# A nanobody against the strands of a phage tail terminator

How does a binder grip a surface where greasy and polar side chains lie side by side? Covering hydrocarbon is generally favorable, but covering an amide or a carboxylate strips away water whose hydrogen bonds need replacing. That is the problem posed by our target, a phage tail terminator family protein from Clostridium, at a site made mostly of β-strands. All structures and binding effects described here are computed predictions rather than measurements.

The target, possibly one domain of the full protein: MVAYNDIRNAFKTIITENYNGIPIYDESIQQGFKAPAFFMQLIPINGERENKNSKSRLMMMDVQYFPKDNSTDDAFDVVDGLENLFRDSIDVNGRSLKLEYTQYQTEYDGTGIVLHFNIFINYFELIREEPTGETASEVIVKGV

The starting nanobody: EVQLVESGGGLVQAGGSLRLSCVASGITRSLFTMAWYRQPPGNERDWVATIVYEITFYADSVKGRFTVSRDNAKNTLYLQMNSLEPEDTATYYCWDNYRGIWGQGTLVTVSS

Co-folded model of the target and the binder:
Amino acid sequence: MVAYNDIRNAFKTIITENYNGIPIYDESIQQGFKAPAFFMQLIPINGERENKNSKSRLMMMDVQYFPKDNSTDDAFDVVDGLENLFRDSIDVNGRSLKLEYTQYQTEYDGTGIVLHFNIFINYFELIREEPTGETASEVIVKGV
Amino acid sequence: EVQLVESGGGLVQAGGSLRLSCVASGITRSLFTMAWYRQPPGNERDWVATIVYEITFYADSVKGRFTVSRDNAKNTLYLQMNSLEPEDTATYYCWDNYRGIWGQGTLVTVSS
């Protein structure tokens, strides 16, 4: 019972609490934003069925950061901060979802530095069926 | 504007191999998150493989048989398909997840 928006909101809350005053956008803005800024995009990688009552979800949260004054030092400070925030798990509506690992890369786009911080999430979700006589399945949460 | 064009599909015998290509054109900073999907005749589009920077992910049905890779100099995504089976018959699509852009597809037919 974990919606994509619940996951996005959990990440947004953590980042807002730790980087107060820096705006967070949910999609790329083609013009008119002011650094520093975060962008977030939740990218579903797969959704395979483990059995008829559950499926695995592998997702990537792409946190993009546009550093103040195109500062490399600012970008790496944010890498350190995000690595510390997103080490093991994230609480989403009372479930602890495991963060498999993180990676980052900086890019230069002719106007400045963009940090990409990628957080990989793997968890299991119950498959809700149309009315049936079957016993309800247990929720399976992939490890903490 | 980014455009994706798949090629390399065709008719192949079961047990055979094909290599699909997806050429990206236009200016982009984010070809690093790309995927292959396939749509079997009369069915929904299924995920096949994803590449994120240098990390690869595969559907269980293709693990060990398919390999996704990328040539950054050519802006080209590849799918090497080995040990093909009739159930691999589908139209294969390249996907840029960051921009939400599909290619037009290339048909793969595996005969028994």
């Amino acid at each position: 019972m974990v919606a994509y928006n619940d996951i996005r909101n959990a990440f947004k809350t953590i980042i807002t609490e730790n980087y107060n005053g820096i705006p967070i956008y949910d999609e790329s803005i083609q013009q008119g934003f002011k650094a520093p800024a975060f962008f977030m995009q939740l990218i579903p990688i797969n959704g395979e069925r483990e059995n008829k009552n559950s499926k695995s979800r592998l997702m990537m949260m792409d946190v993009q950061y546009f550093p103040k004054d195109n500062s490399t030092d600012d970008a790496f400070d944010v890498v350190d901060g995000l690595e510390n925030l997103f080490r093991d798990s994230i609480d989403v509506n009372g479930r602890s979802l495991k963060l498999e690992y993180t990676q980052y890369q900086t890019e230069y786009d002719g106007t400045g530095i963009v940090l990409h911080f990628n957080i990989f999430i793997n968890y299991f979700e119950l498959i809700r069926e149309e009315p049936t006589g079957e016993t309800a399945s247990e929720v399976i949460v992939k490890g903490v | 504007e980014v455009q994706l064009v798949e090629s390399g599909g065709g008719l192949v015998q079961a047990g055979g191999s094909l290599r699909l290509s997806c050429v990206a054109s236009g200016i982009t900073r984010s070809l690093f998150t790309m995927a292959w999907y396939r749509q079997p005749p009369g069915n929904e589009r299924d995920w096949v493989a994803t590449i994120v920077y240098e990390i690869t992910f595969y559907a269980d049905s293709v693990k060990g048989r398919f390999t996704v890779s990328r040539d950054n100099a050519k802006n080209t995504l590849y799918l090497q398909m080995n040990s093909l089976e009739p159930e691999d018959t589908a139209t294969y699509y390249c996907w840029d997840n960051y921009r939400g852009i599909w290619g037009q597809g290339t048909l793969v037919t595996v005969s028994s």

Numbering runs sequentially along each chain, not by an antibody scheme. Each step mutates the template, meaning the best design so far.

## The CDR2 turn and a CDR3 neighbor

What happens with Ile55→Tyr/Asn97→Asp, in the binder's CDR2 and CDR3? The pair is predicted to diminish binding greatly. In the template, Ile55 rests against the target's Tyr101 and Gln103, and Asn97 against its Ile43. The variant cannot be placed reliably. A charge beside hydrophobic Ile43 could be costly, as could a bulky ring at 55, but this step cannot separate them.

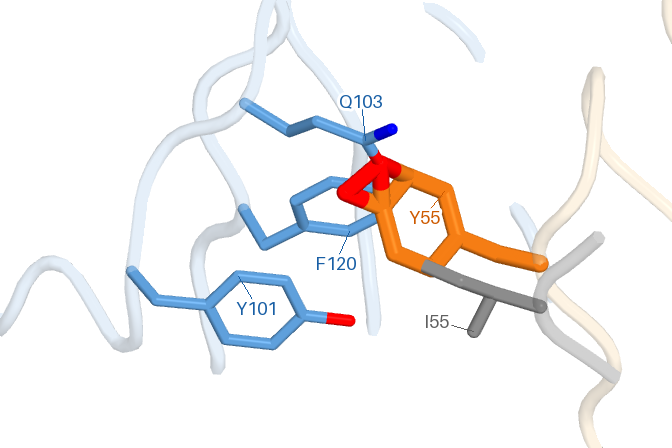
Ile55→Tyr, with the old side chain gray, the new one orange, and target residues Tyr101, Gln103 and Phe120 blue. Dashes in these pictures mark polar contacts in a single prediction; only those that persist from model to model count as bonds in the text.

Does shortening the neighboring acid, Glu54→Asp, matter? Predicted binding stays about the same. The binder's Glu54 has no steady partner, and aspartate only grazes the target's Gln103, so little is gained or lost. The template keeps glutamate.

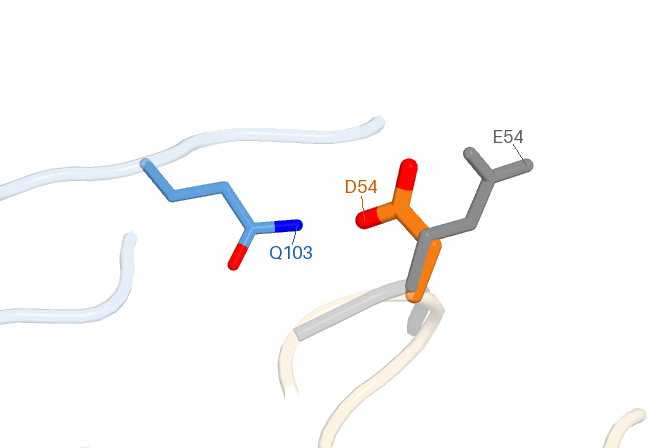
Glu54→Asp, shown with the target's Gln103.

And if a CDR2 ring gives way to a charged chain, Tyr53→Arg? This is predicted to diminish binding. Tyr53 lies against the target's Gln105, whereas the arginine variant finds no dependable placement. A flat ring may cover that glutamine better than a flexible cation does.

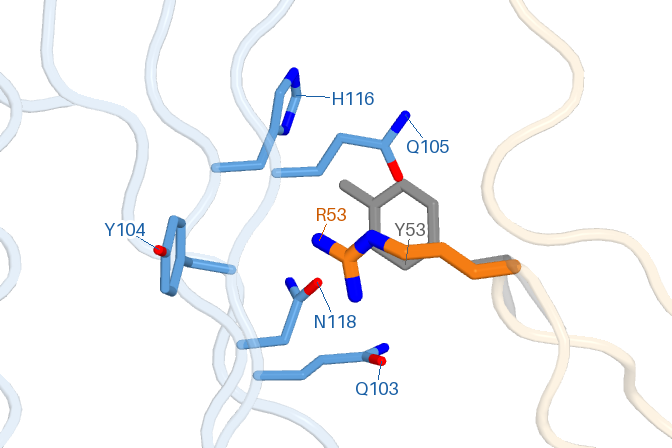
Tyr53→Arg laid onto the earlier design's pose, with target residues including Gln105, His116 and Asn118.

What about Tyr53→Phe/Ile55→Arg? Together they are predicted to boost binding, and both enter the template. Phe53 retains the contact with the target's Gln105 and adds His116. Arg55 still leans on the target's Tyr101, reaches Phe120, and hydrogen-bonds to Gln103, which isoleucine could only rest against. Arginine's hydrocarbon stem and polar tip plausibly suit this mixed patch, though neither mutation can be credited alone.

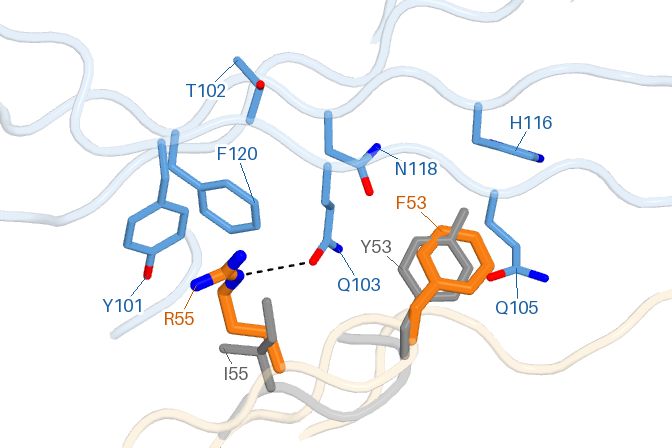
Tyr53→Phe/Ile55→Arg, with target residues including Tyr101, Gln103, Gln105, His116 and Phe120.

## Along CDR2 and across to CDR1

Farther along CDR2, what does Tyr58→His do? It leaves predicted binding essentially unchanged. Neither ring at this binder position makes lasting contact with the target, and tyrosine stays.

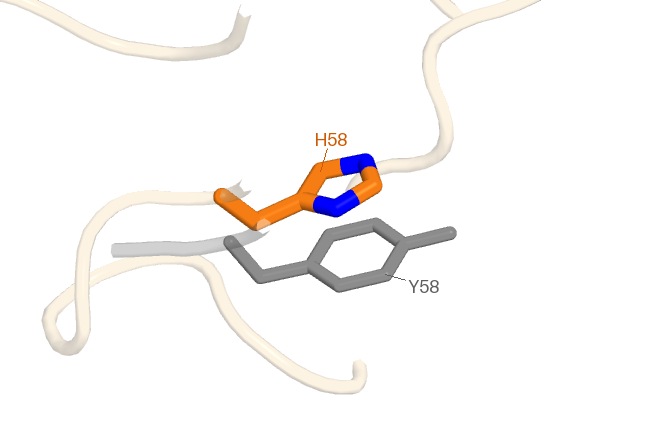
Tyr58→His, with no target residue near enough to be drawn.

Suppose we change CDR1 and CDR2 together, with Phe32→Pro/Arg55→Gly? The combination is predicted to diminish binding. Phe32 sits against the target's His116, while proline merely brushes His116 and Glu107. Glycine gives up Arg55's contacts with the target's Tyr101, Gln103 and Phe120, and the nanobody shifts. Both mutations remove side-chain surface and alter backbone flexibility, so either could be responsible.

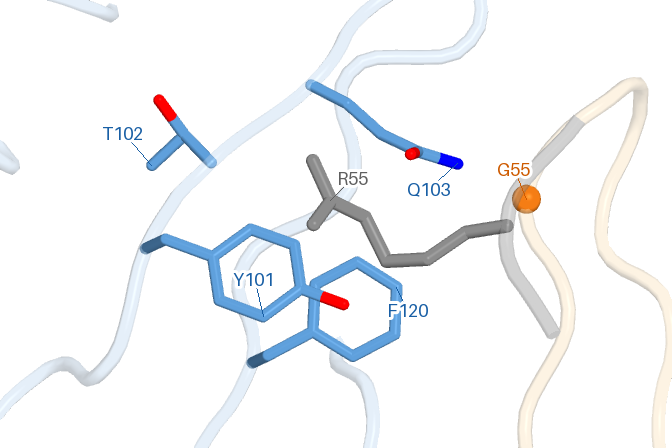
Arg55→Gly, with the target's Tyr101, Thr102, Gln103 and Phe120.

What does an added hydroxyl do in CDR2, as in Phe57→Tyr? It is predicted to diminish binding. Phe57 nestles among the target's Ile45, Leu58, Tyr101 and Phe120, and tyrosine keeps only Ile45 and Leu58. The binder also moves, parting its Thr50 from the target's Ile45 and its Arg55 from Phe120. Presumably this hydrophobic patch has no comfortable place for the hydroxyl.

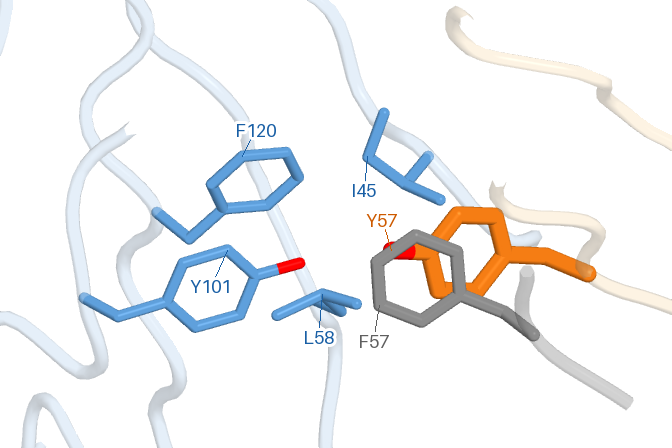
Phe57→Tyr among the target's Ile45, Leu58, Tyr101 and Phe120.

How does a much smaller residue fare there, with Phe57→Ser? Predicted binding diminishes sharply, and no reliable arrangement of the complex emerges. Serine is probably too short and polar to replace a ring spanning the target's Ile45, Leu58, Tyr101 and Phe120.

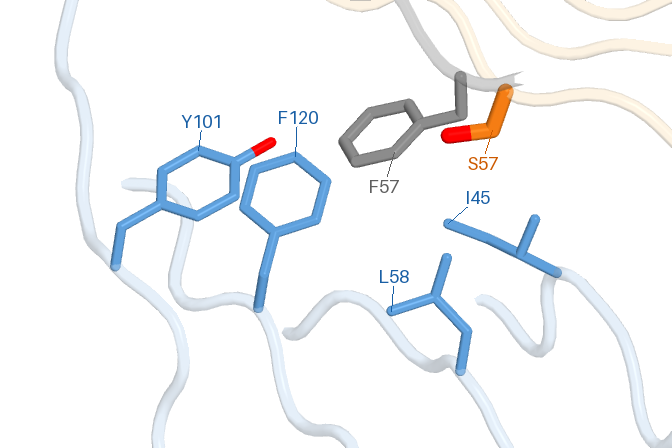
Phe57→Ser, with target residues Ile45, Leu58, Tyr101 and Phe120.

What follows from a positive charge in CDR1, Ser30→Arg? Binding is predicted to hold about level, so serine remains. Ser30 hydrogen-bonds to the target's Glu107. Arginine might in principle pair with that acid, but it forms no steady contact. The lost bond apparently counts for little, perhaps because water can replace it.

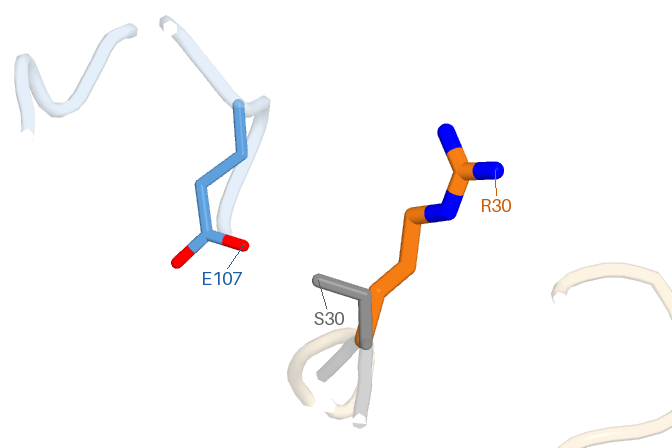
Ser30→Arg, shown with the target's Glu107.

And a positive charge back in CDR2, Phe53→Lys? This mutation is predicted to diminish binding severely. The ring that covers the target's Gln105 and His116 is gone, and the variant has no trustworthy pose. Together with the earlier arginine, this suggests that binder position 53 needs a flat face rather than a long, charged chain.

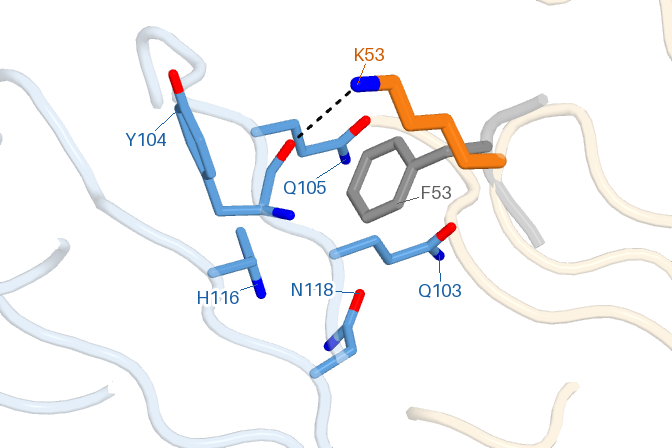
Phe53→Lys, with target residues including Gln105, His116 and Asn118.

What does a branched side chain offer, in Phe57→Thr? A large drop in binding is predicted, with no convincing placement on the target. Threonine has a methyl group that serine lacks, but that seems far too little to cover the patch around the target's Ile45 and Leu58.

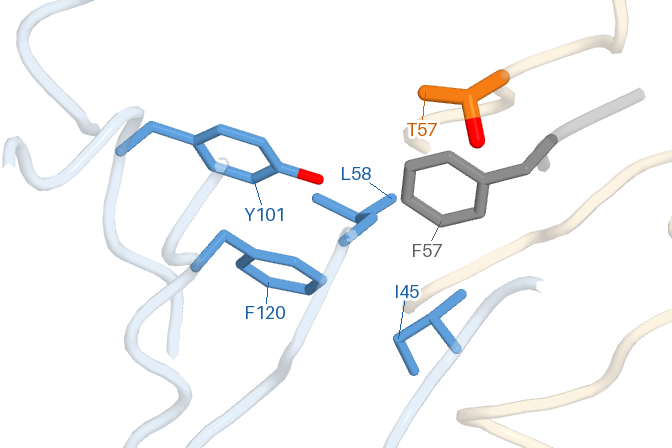
Phe57→Thr beside the target's Ile45, Leu58, Tyr101 and Phe120.

How about an amide, Phe57→Asn? This too is predicted to diminish binding greatly, and the bound geometry is uncertain. An amide is planar, but it is small and demands hydrogen bonds. Every replacement tried for the binder's Phe57 adds polarity, and those that also remove the ring fare worst.

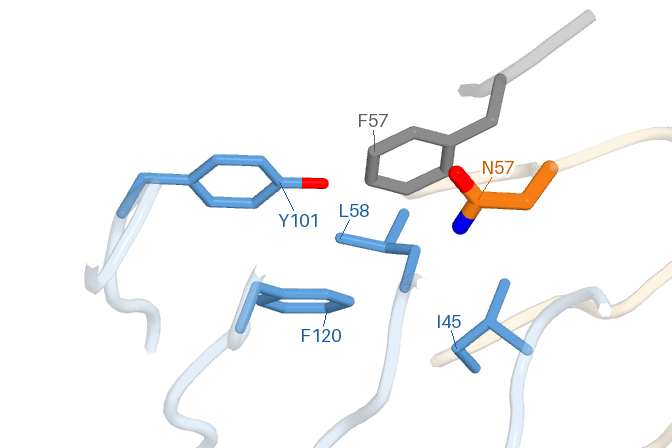
Phe57→Asn, with the target's Ile45, Leu58, Tyr101 and Phe120.

What if the ring at 53 grows, Phe53→Trp? Tryptophan is predicted to boost binding and joins the template. It preserves the contacts with the target's Gln105 and His116, extends to Glu107, and hydrogen-bonds to Asn118. A broader face with a ring NH likely lets it cover polar residues while satisfying one of them. Elsewhere, the binder's Ser30 gains a backbone hydrogen bond with Glu107 and its Tyr37 meets the target's Gly47, although its Glu44 comes near the target's like-charged Glu50.

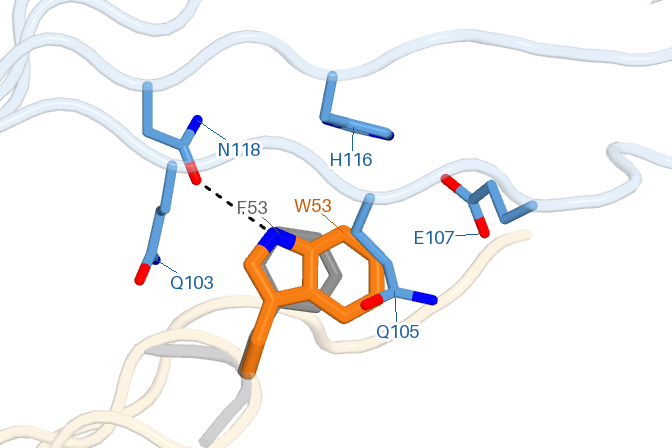
Phe53→Trp, with target residues Gln103, Gln105, Glu107, His116 and Asn118.

## Where CDR1 and CDR3 meet the strands

What comes of an aliphatic side chain in CDR1, Phe32→Ile? The exchange is predicted to diminish binding. In this template Phe32 touches the target's Asp62 and His116, and isoleucine reaches only His116. The binder's Trp47 and Asp60 pick up contacts with the target's Glu48, its Glu44 leaves the target's Glu50, and its Tyr37 loses the target's Gly47. On balance, these changes apparently fail to make up for the ring.

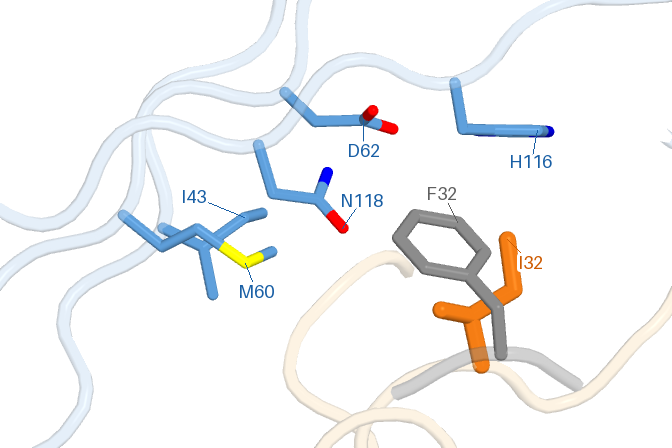
Phe32→Ile, with target residues including Met60, Asp62 and His116.

And an aliphatic side chain in CDR3, Tyr98→Val? This is predicted to boost binding, and valine is carried forward. Tyr98 lies against the target's Gln41, makes a backbone hydrogen bond with it, and also bonds to Gln64. Valine keeps only the backbone bond. The binder's Ser30 backbone bond and Tyr37 contact disappear too, as does the close approach of its Glu44 to the target's Glu50. Less repulsion might help, but the same relief accompanies Phe32→Ile, so the contacts do not really explain this gain.

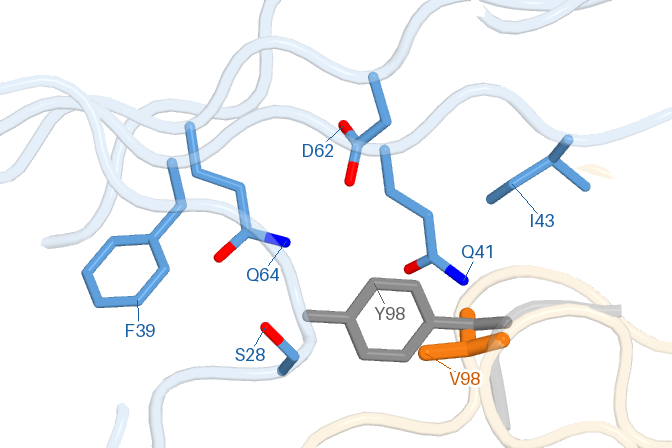
Tyr98→Val, with target residues including Gln41, Ile43 and Gln64.

What does leucine's different branching bring to CDR1, in Phe32→Leu? Predicted binding diminishes greatly. Phe32 now spans the target's Met60, Asp62 and His116, while leucine retains just His116. As with isoleucine, hydrophobicity alone seems insufficient without the ring's reach and flatness.

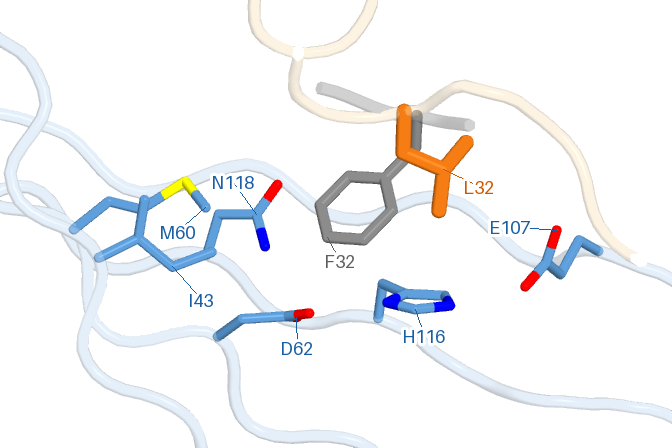
Phe32→Leu, with target residues including Met60, Asp62, Glu107 and His116.

## The interface as a whole

The best design carries Tyr53→Trp/Ile55→Arg/Tyr98→Val relative to the start. It is predicted to bind far better, and its interface is modelled with confidence.

Its sequence: EVQLVESGGGLVQAGGSLRLSCVASGITRSLFTMAWYRQPPGNERDWVATIVWERTFYADSVKGRFTVSRDNAKNTLYLQMNSLEPEDTATYYCWDNVRGIWGQGTLVTVSS

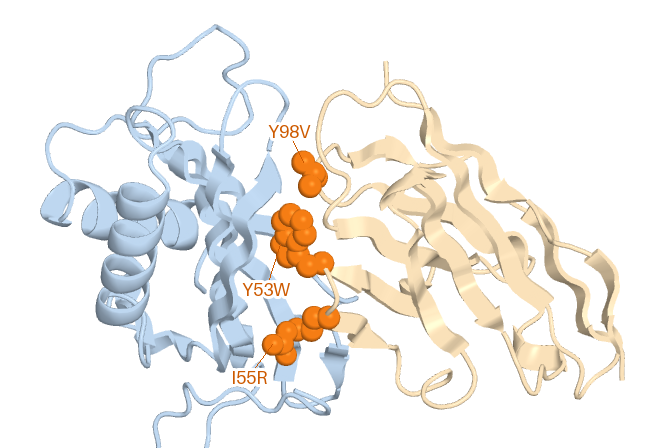
The whole final complex, with the target pale blue, the binder pale orange, and the side chains that differ from the start as orange spheres.

So what does this target want? The predictions favor aromatic side chains on the binder, each matched to its surroundings. Position 57 prefers plain phenylalanine against the target's hydrophobic Ile45, Leu58 and Phe120. Position 32 prefers phenylalanine across Met60, Asp62 and His116. Position 53 does best with tryptophan, which covers the more polar Gln105, Glu107 and His116 and bonds to Asn118.

Around these rings, the predictions favor valine over tyrosine at binder position 98, where the backbone bond to the target's Gln41 survives. Arginine fits at 55, by the target's Tyr101 and Gln103, though its contribution is never isolated. The binder's Trp47 and Thr50 hydrogen-bond to the target's Ile45 backbone, Val52 covers Met60 and Phe120, and Asn97 meets Ile43, but none is tested on its own. The mutations tried at binder positions 30, 54 and 58 make little predicted difference.

The changes to avoid, by these predictions, are polar groups or small residues at 57, flexible cations at 53, and loss of the ring at 32.